User: A methionine sits in a loop of the target site, close to an aspartate and beside a helix rich in alanine. The target is dynein regulation protein LC7 from Actinomycetes, possibly just one domain of it.

Target sequence: MREAVLAELRKLRGEVVGVTDAAVASVDGMLVAADTDEVRPDVLAALAAAALGLGRSTGEEVGMGELREVVTRCQRGHIVVYAVRKKGLLVVLGDEGLDLGNLHLQSRPAVDRLGEILENG

Starting minibinder: MRDDELSERFREALEEFRDLVKRMIRNGGSEEDFERLKNRFIDRLPNVSHLSRDTLRAILDHMRDVLLDMNR

Backbone model:
């Protein structure tokens, strides 16, 4: 399972210009696998899980249905957390050049494949 | 301390917290019991993470919320 997740992360990083780091975690904040440089992946996973949880609560409060992703736009880049089924998440870090539209397009099949990997593991 | 050692210690602490919360949920622990447990880990975690106390509180609160939802 961990190697299959890591292969998906490497594939996503290679396919999408501007992606610098990626990780998969369970929604409780525990890291599953990471393809990262100079980022502490266990800390990233815990932060991503908390962000996803707040996004879910906000969406439920306002009646907007199930959360798809949380996007954090920073001065030097982007942080995107995708829900992966009910129990997982994918967090992607990108630089200023990241095209969010292209990321969302390419991440959709990655999220689907990650969901299958996590459910079968 | 090296970054991989810090990351491992953070993971170990978070994993320990998770296991204790799971046990507390099974045994019917109170909100006050959870607050005491959370505060113990908030005192411990800044040394291995450099995160603020408020951020650590958010991480630990979220983990408990997930574990409560899984137990329904």

How do they fit together?

Expert: Every structure and outcome here is computed, and none reflects a measured affinity. The binder's first helix runs past target Asp42 and that methionine, Met30. Its second reaches target Arg40, and its third lies across the target's alanine-rich helix and the loop holding Val27 and Asp28. Each design makes replacements in the template, the best binder so far.

User: Would you keep or drop Glu15→Tyr + Arg18→Tyr, in the first helix?

Expert: Drop it; predicted binding suffers badly. Both original residues rest against target Met30, and Arg18 forms a salt bridge with target Asp28. Tyrosine cannot supply that positive charge, which may matter, but the design has no reliable placement to inspect.

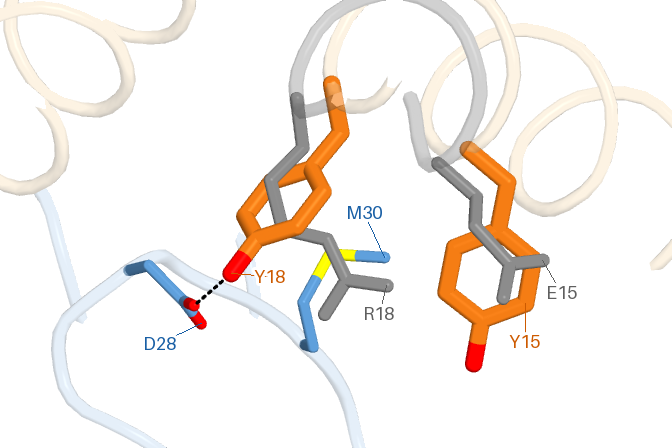
Glu15→Tyr + Arg18→Tyr near Asp28 and Met30, with old side chains gray, new ones orange and target residues blue. Dashes in these pictures mark polar contacts in a single prediction; the description keeps to bonds found in a majority of the models.

User: Is Ser49→Thr, in the second helix, likely to hurt the interaction?

Expert: No, it is predicted to stay about the same, so the template stands. Both residues make a backbone hydrogen bond with target Arg40, which plausibly leaves the extra methyl group with little effect.

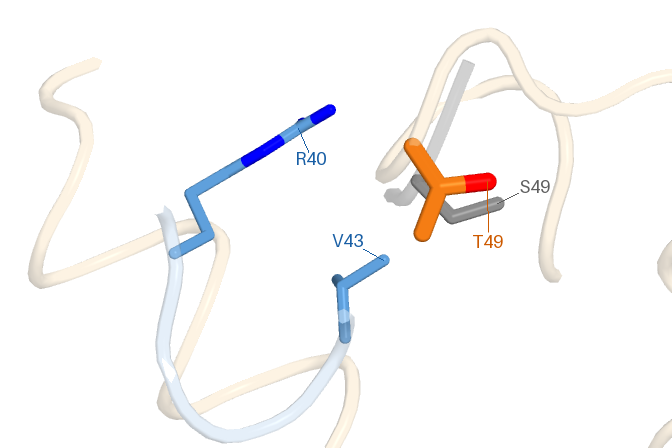
Ser49→Thr near target Arg40 and Val43.

User: How does Phe10→Val, in the first helix, stack up against the template?

Expert: Far behind it in predicted binding. The phenylalanine ring spans target Asp42, Val43 and Ala46. Valine falls short of Ala46, and binder Leu51 also loses target Val43. This patch seems to need the ring's reach.

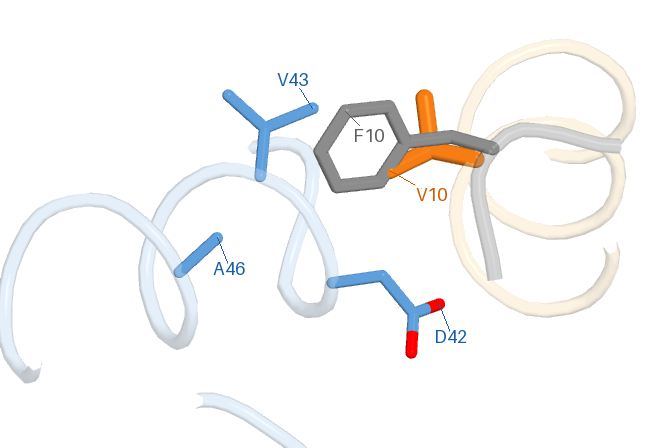
Phe10→Val beside target Asp42, Val43 and Ala46.

User: How does Val48→Leu + Leu51→Ile + His62→Ile fare?

Expert: Much worse, with no dependable pose predicted. In the template, second-helix Val48 grazes target Arg40, loop residue Leu51 touches target Val43, and third-helix His62 hydrogen-bonds to the backbone of target Val27 and Ala49. Isoleucine's side chain cannot make those bonds, a possible cause among the three changes.

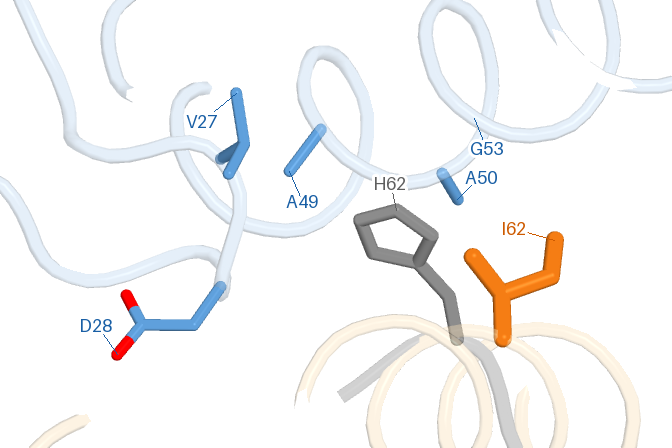
His62→Ile near target Val27, Ala49 and Ala50.

User: Is Arg11→Asp + Glu15→Met + Arg18→Gln, along the first helix, one to keep?

Expert: No; expected binding falls sharply, and the binder's position becomes uncertain. Arg11 lies against target Asp42, Glu15 against Met30, and Arg18 pairs with Asp28. Removing both positive charges and adding a negative one probably suits those target aspartates poorly.

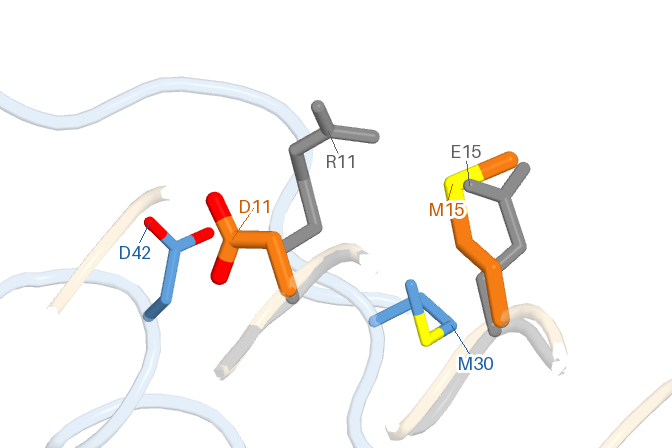
Arg11→Asp + Glu15→Met near target Met30 and Asp42, overlaid on the template's pose.

User: Would Ile59→Tyr + His62→Glu, in the third helix, harm the interaction?

Expert: Yes, severely, according to the prediction, which finds no convincing pose. Ile59 normally nestles against target Ala46 and Leu47. Tyrosine may crowd that surface, while glutamate cannot donate His62's hydrogen bonds to the target backbone.

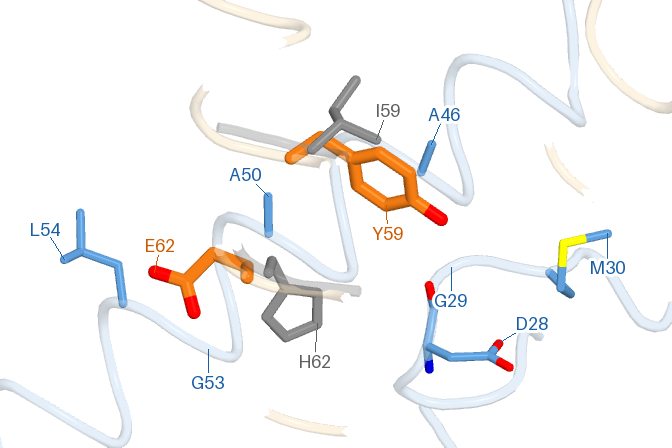
Ile59→Tyr + His62→Glu near target Asp28, Ala46 and Ala50, overlaid on the template's pose.

User: Where does Met63→Leu, also in the third helix, stand against the template?

Expert: Far behind in modelled binding. Met63 fits against target Asp28 and Met30, whereas leucine only brushes them, and binder Ser49 loses its bond to target Arg40. Methionine's long, flexible, uncharged chain apparently fits where a branched one does not.

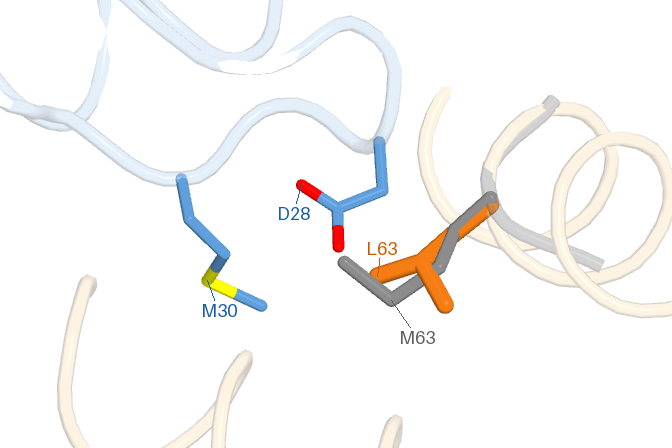
Met63→Leu beside target Asp28 and Met30.

User: How does Ser7→Glu + Arg11→Glu + Arg18→His do, in the first helix?

Expert: It is predicted to do much worse. Ser7's hydrogen bond to target Asp42 disappears, and both glutamates sit near that aspartate, probably repelling it. His18 offers target Asp28 a hydrogen bond in place of the salt bridge, and binder Met63 loses its contacts.

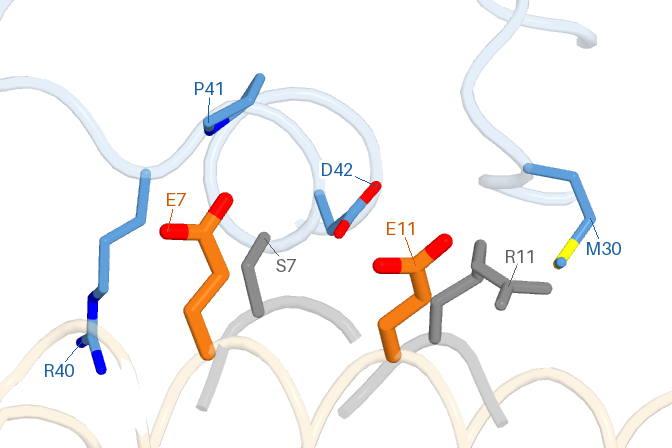
Ser7→Glu + Arg11→Glu near target Arg40, Pro41 and Asp42.

User: Would you keep or drop Arg11→His + Asp54→Gly + His62→Asn?

Expert: Keep it; predicted binding improves, and this becomes the template. Where Arg11 only leans on target Asp42, His11 also hydrogen-bonds to it and touches target Met30, although binder Leu14 loses Met30. The smaller Asn62 preserves the bonds to the backbone of target Val27 and Ala49. Position 54, in the third helix, has no lasting target contact either way. The new hydrogen bond may help, but no replacement is isolated.

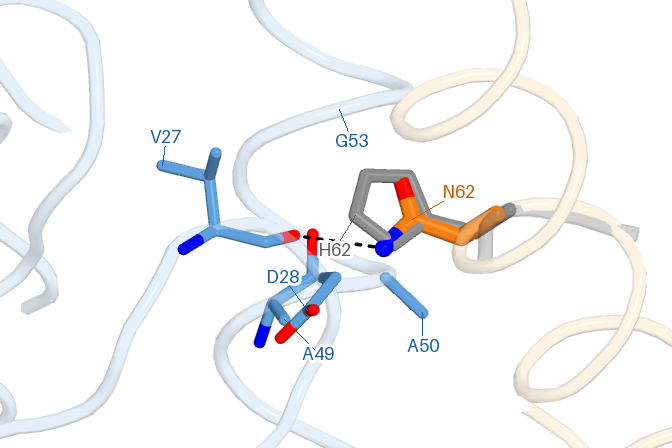
His62→Asn beside target Val27, Ala49 and Ala50.

User: Is Leu6→Glu + Val66→Ala, in the first and third helices, likely to hurt?

Expert: No, it is expected to help, and both replacements join the template. Leu6 hardly reaches target Arg40, while glutamate forms a salt bridge with it. Ala66 retains valine's contacts with target Val27 and Asp28, as binder Leu67 gains Asp28 and Leu14 regains Met30. The charge pair, a closer fit, or both could be responsible.

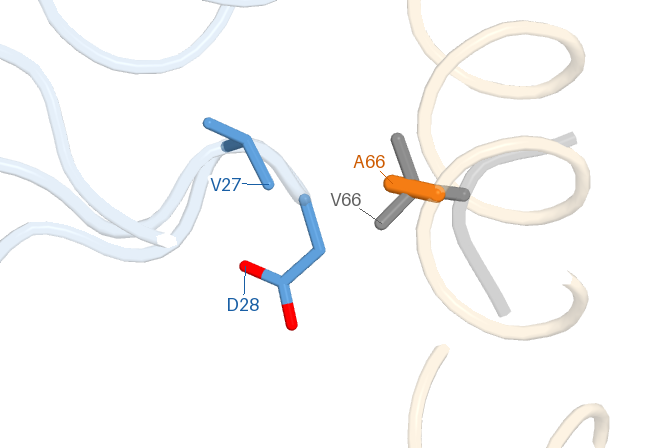
Val66→Ala beside target Val27 and Asp28.

User: How does Leu14→Lys + Glu15→Ala + Met63→Phe compare with this template?

Expert: It falls far behind in the prediction, with no trustworthy placement. All three original residues touch target Met30. Adding a charge, shortening a neighbour and introducing a rigid ring may together spoil the fit around that hydrophobic side chain.

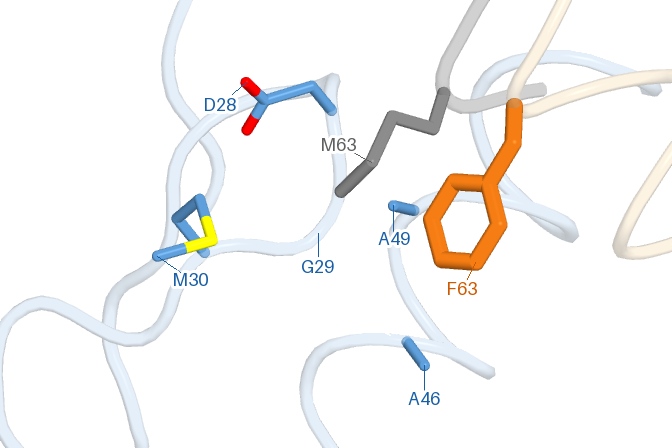
Met63→Phe near target Asp28, Gly29 and Met30.

User: How does Glu6→His + Arg18→Glu fare, in the first helix?

Expert: Worse, by the prediction. His6 gives up the salt bridge to target Arg40. Glu18 still touches target Met30 but brings negative charge near Asp28. Binder Ser7 and Ser49 each lose a hydrogen bond too. Poorer charge matching at both positions is a reasonable explanation.

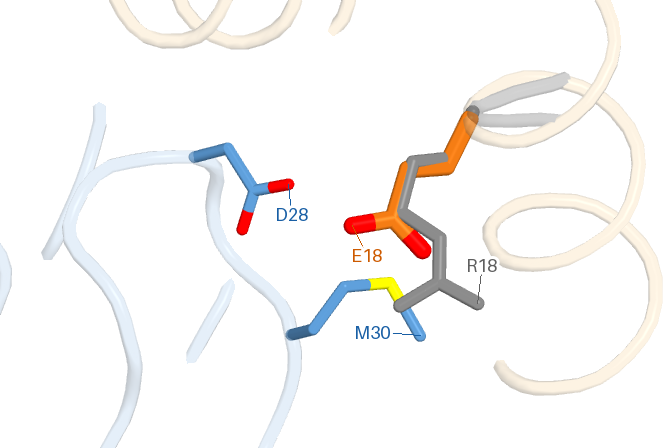
Arg18→Glu beside target Asp28 and Met30.

User: Keep or drop Ser7→Tyr + Met63→Phe + Leu67→Arg?

Expert: Drop it; computed binding is far weaker. Phe63 retains target Asp28 and Met30, and Arg67 gains a salt bridge with Asp28. But Tyr7 loses serine's hydrogen bonds to target Asp42, Glu6 loses target Arg40, and Phe10 loses target Asp42 and Ala46. The bulky tyrosine may displace the first helix, despite new contacts elsewhere along it.

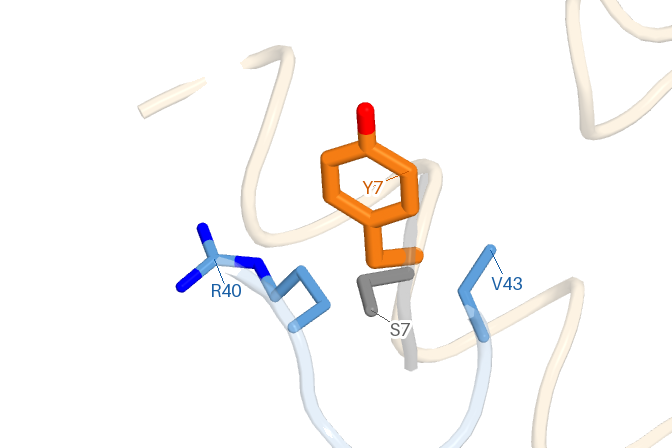
Ser7→Tyr near target Arg40 and Val43, with the old binder overlaid on the new pose.

User: Does Val48→Trp + Ala66→Leu risk weakening the interaction?

Expert: Yes, a large loss is predicted. Trp48, like valine, only skims target Arg40. Leu66 still touches target Val27 and Asp28, but binder Leu67 loses Asp28. Extra bulk might hold the third helix away, though such modest contact changes do not explain the size of the loss.

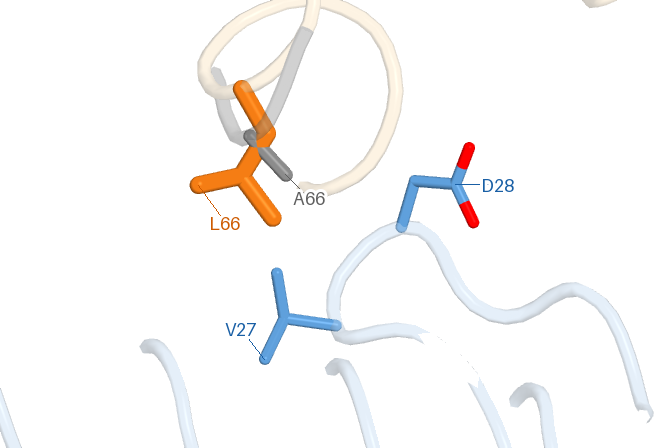
Ala66→Leu beside target Val27 and Asp28.

User: How does Met1→Phe + Phe10→Ile + Met70→Lys stack up?

Expert: Far behind the template in expected binding. Position 1 stays clear of the target. Ile10 keeps only Val43 of the ring's three target partners, and binder Ser7 loses its bonds to target Asp42. In the third helix, Lys70 gives up methionine's contact with target Asp28 and scarcely meets Lys87. The result echoes Phe10→Val, though the lysine may contribute.

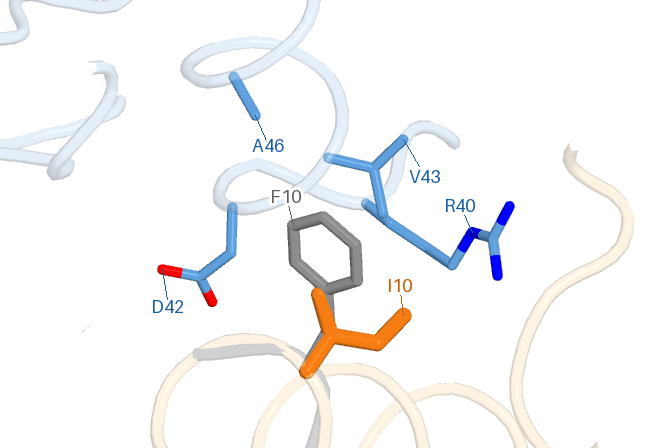
Phe10→Ile near target Asp42, Val43 and Ala46.

User: How does His11→Tyr + Met63→Lys perform against the template?

Expert: Much worse, as modelled. Tyr11 touches target Met30 and Asp42 but lacks histidine's hydrogen bond. Lys63 gains a salt bridge with target Asp28 while losing Met30. Target Arg40 trades binder Glu6 and Ser7 for Asp3. New charge pairs apparently cannot make up for the disturbed fit.

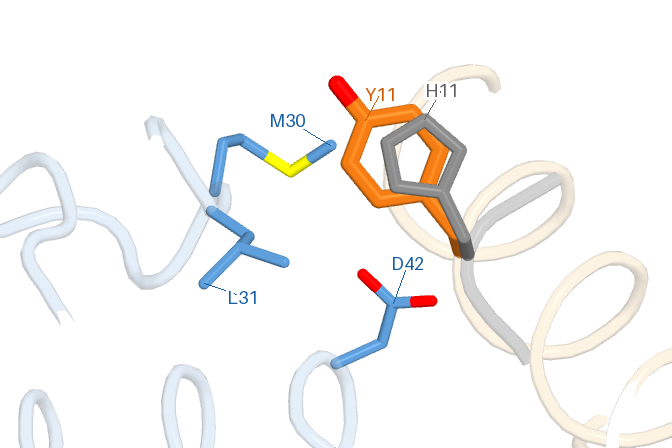
His11→Tyr near target Met30, Leu31 and Asp42.

User: Would you keep Glu15→Tyr + Arg18→Gln + Ala66→Val?

Expert: No; predicted binding declines. Tyr15 stays on target Met30, while Gln18 leaves it and hydrogen-bonds to target Asp28. Val66 keeps alanine's partners, but binder Leu67 loses target Asp28 and Ser49 loses target Arg40. Leu67's contact again disappears when position 66 grows, suggesting that a small residue fits best there.

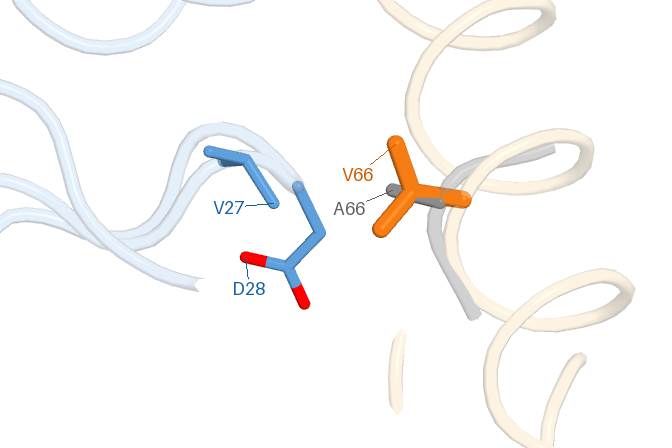
Ala66→Val beside target Val27 and Asp28.

User: Is Asp3→Lys, early in the first helix, likely to hurt?

Expert: No, it is predicted to help, and it enters the template. Asp3 touches target Arg40 but sits near the like charge of target Glu38. Lysine keeps the Arg40 contact, lies along Glu38 and hydrogen-bonds to its backbone, while binder Glu6 packs against Arg40 as well. This lone replacement probably works by exchanging repulsion for favorable contact.

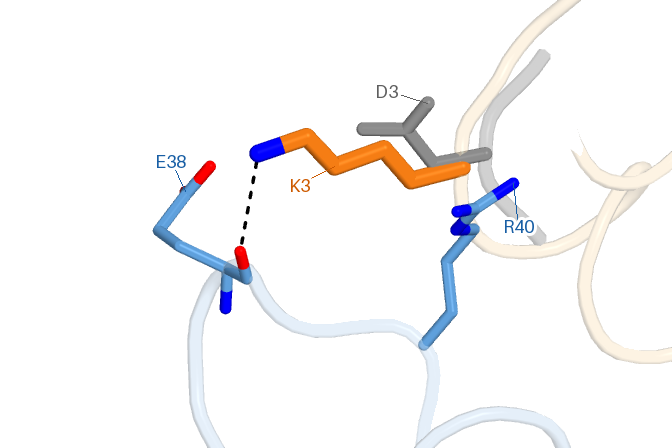
Asp3→Lys beside target Glu38 and Arg40.

User: Which design is best overall?

Expert: The one carrying Asp3→Lys + Leu6→Glu + Arg11→His + Asp54→Gly + His62→Asn + Val66→Ala. Its interface is confidently modelled, and its predicted binding is far better than the starting binder's.

Final sequence: MRKDEESERFHEALEEFRDLVKRMIRNGGSEEDFERLKNRFIDRLPNVSHLSRGTLRAILDNMRDALLDMNR

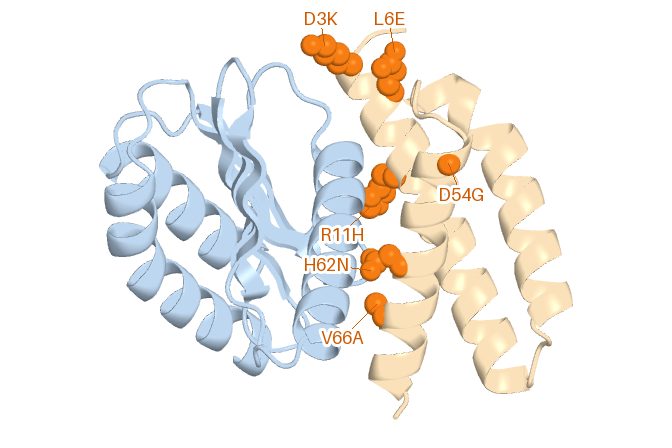
The final complex, with the target pale blue, the binder pale orange and side chains that differ from the start as orange spheres.

User: What does this target want from a binder?

Expert: The predictions favor a closely fitted hydrophobic center, with binder Phe10 over target Val43 and Ala46, and Met63 against target Asp28 and Met30. Single replacements give the clearest support for these two. Binder Leu14, Glu15 and Arg18 also surround Met30, while Leu51 and Ile59 cover the target helix.

Around that center, they favor matched charges and compact hydrogen-bonding side chains: Lys3 by target Glu38, Glu6 by target Arg40, Ser7 and His11 at target Asp42, and Asn62 at the backbone of target Val27 and Ala49. Alanine appears to suit position 66, and position 49 accepts serine or threonine. Apart from positions 3 and 49, these preferences rest on combined replacements and are less certain.

The predictions argue against shrinking Phe10, replacing Met63, adding bulk at binder positions 7 or 66, and placing acidic side chains close to target Asp28, Glu38 or Asp42.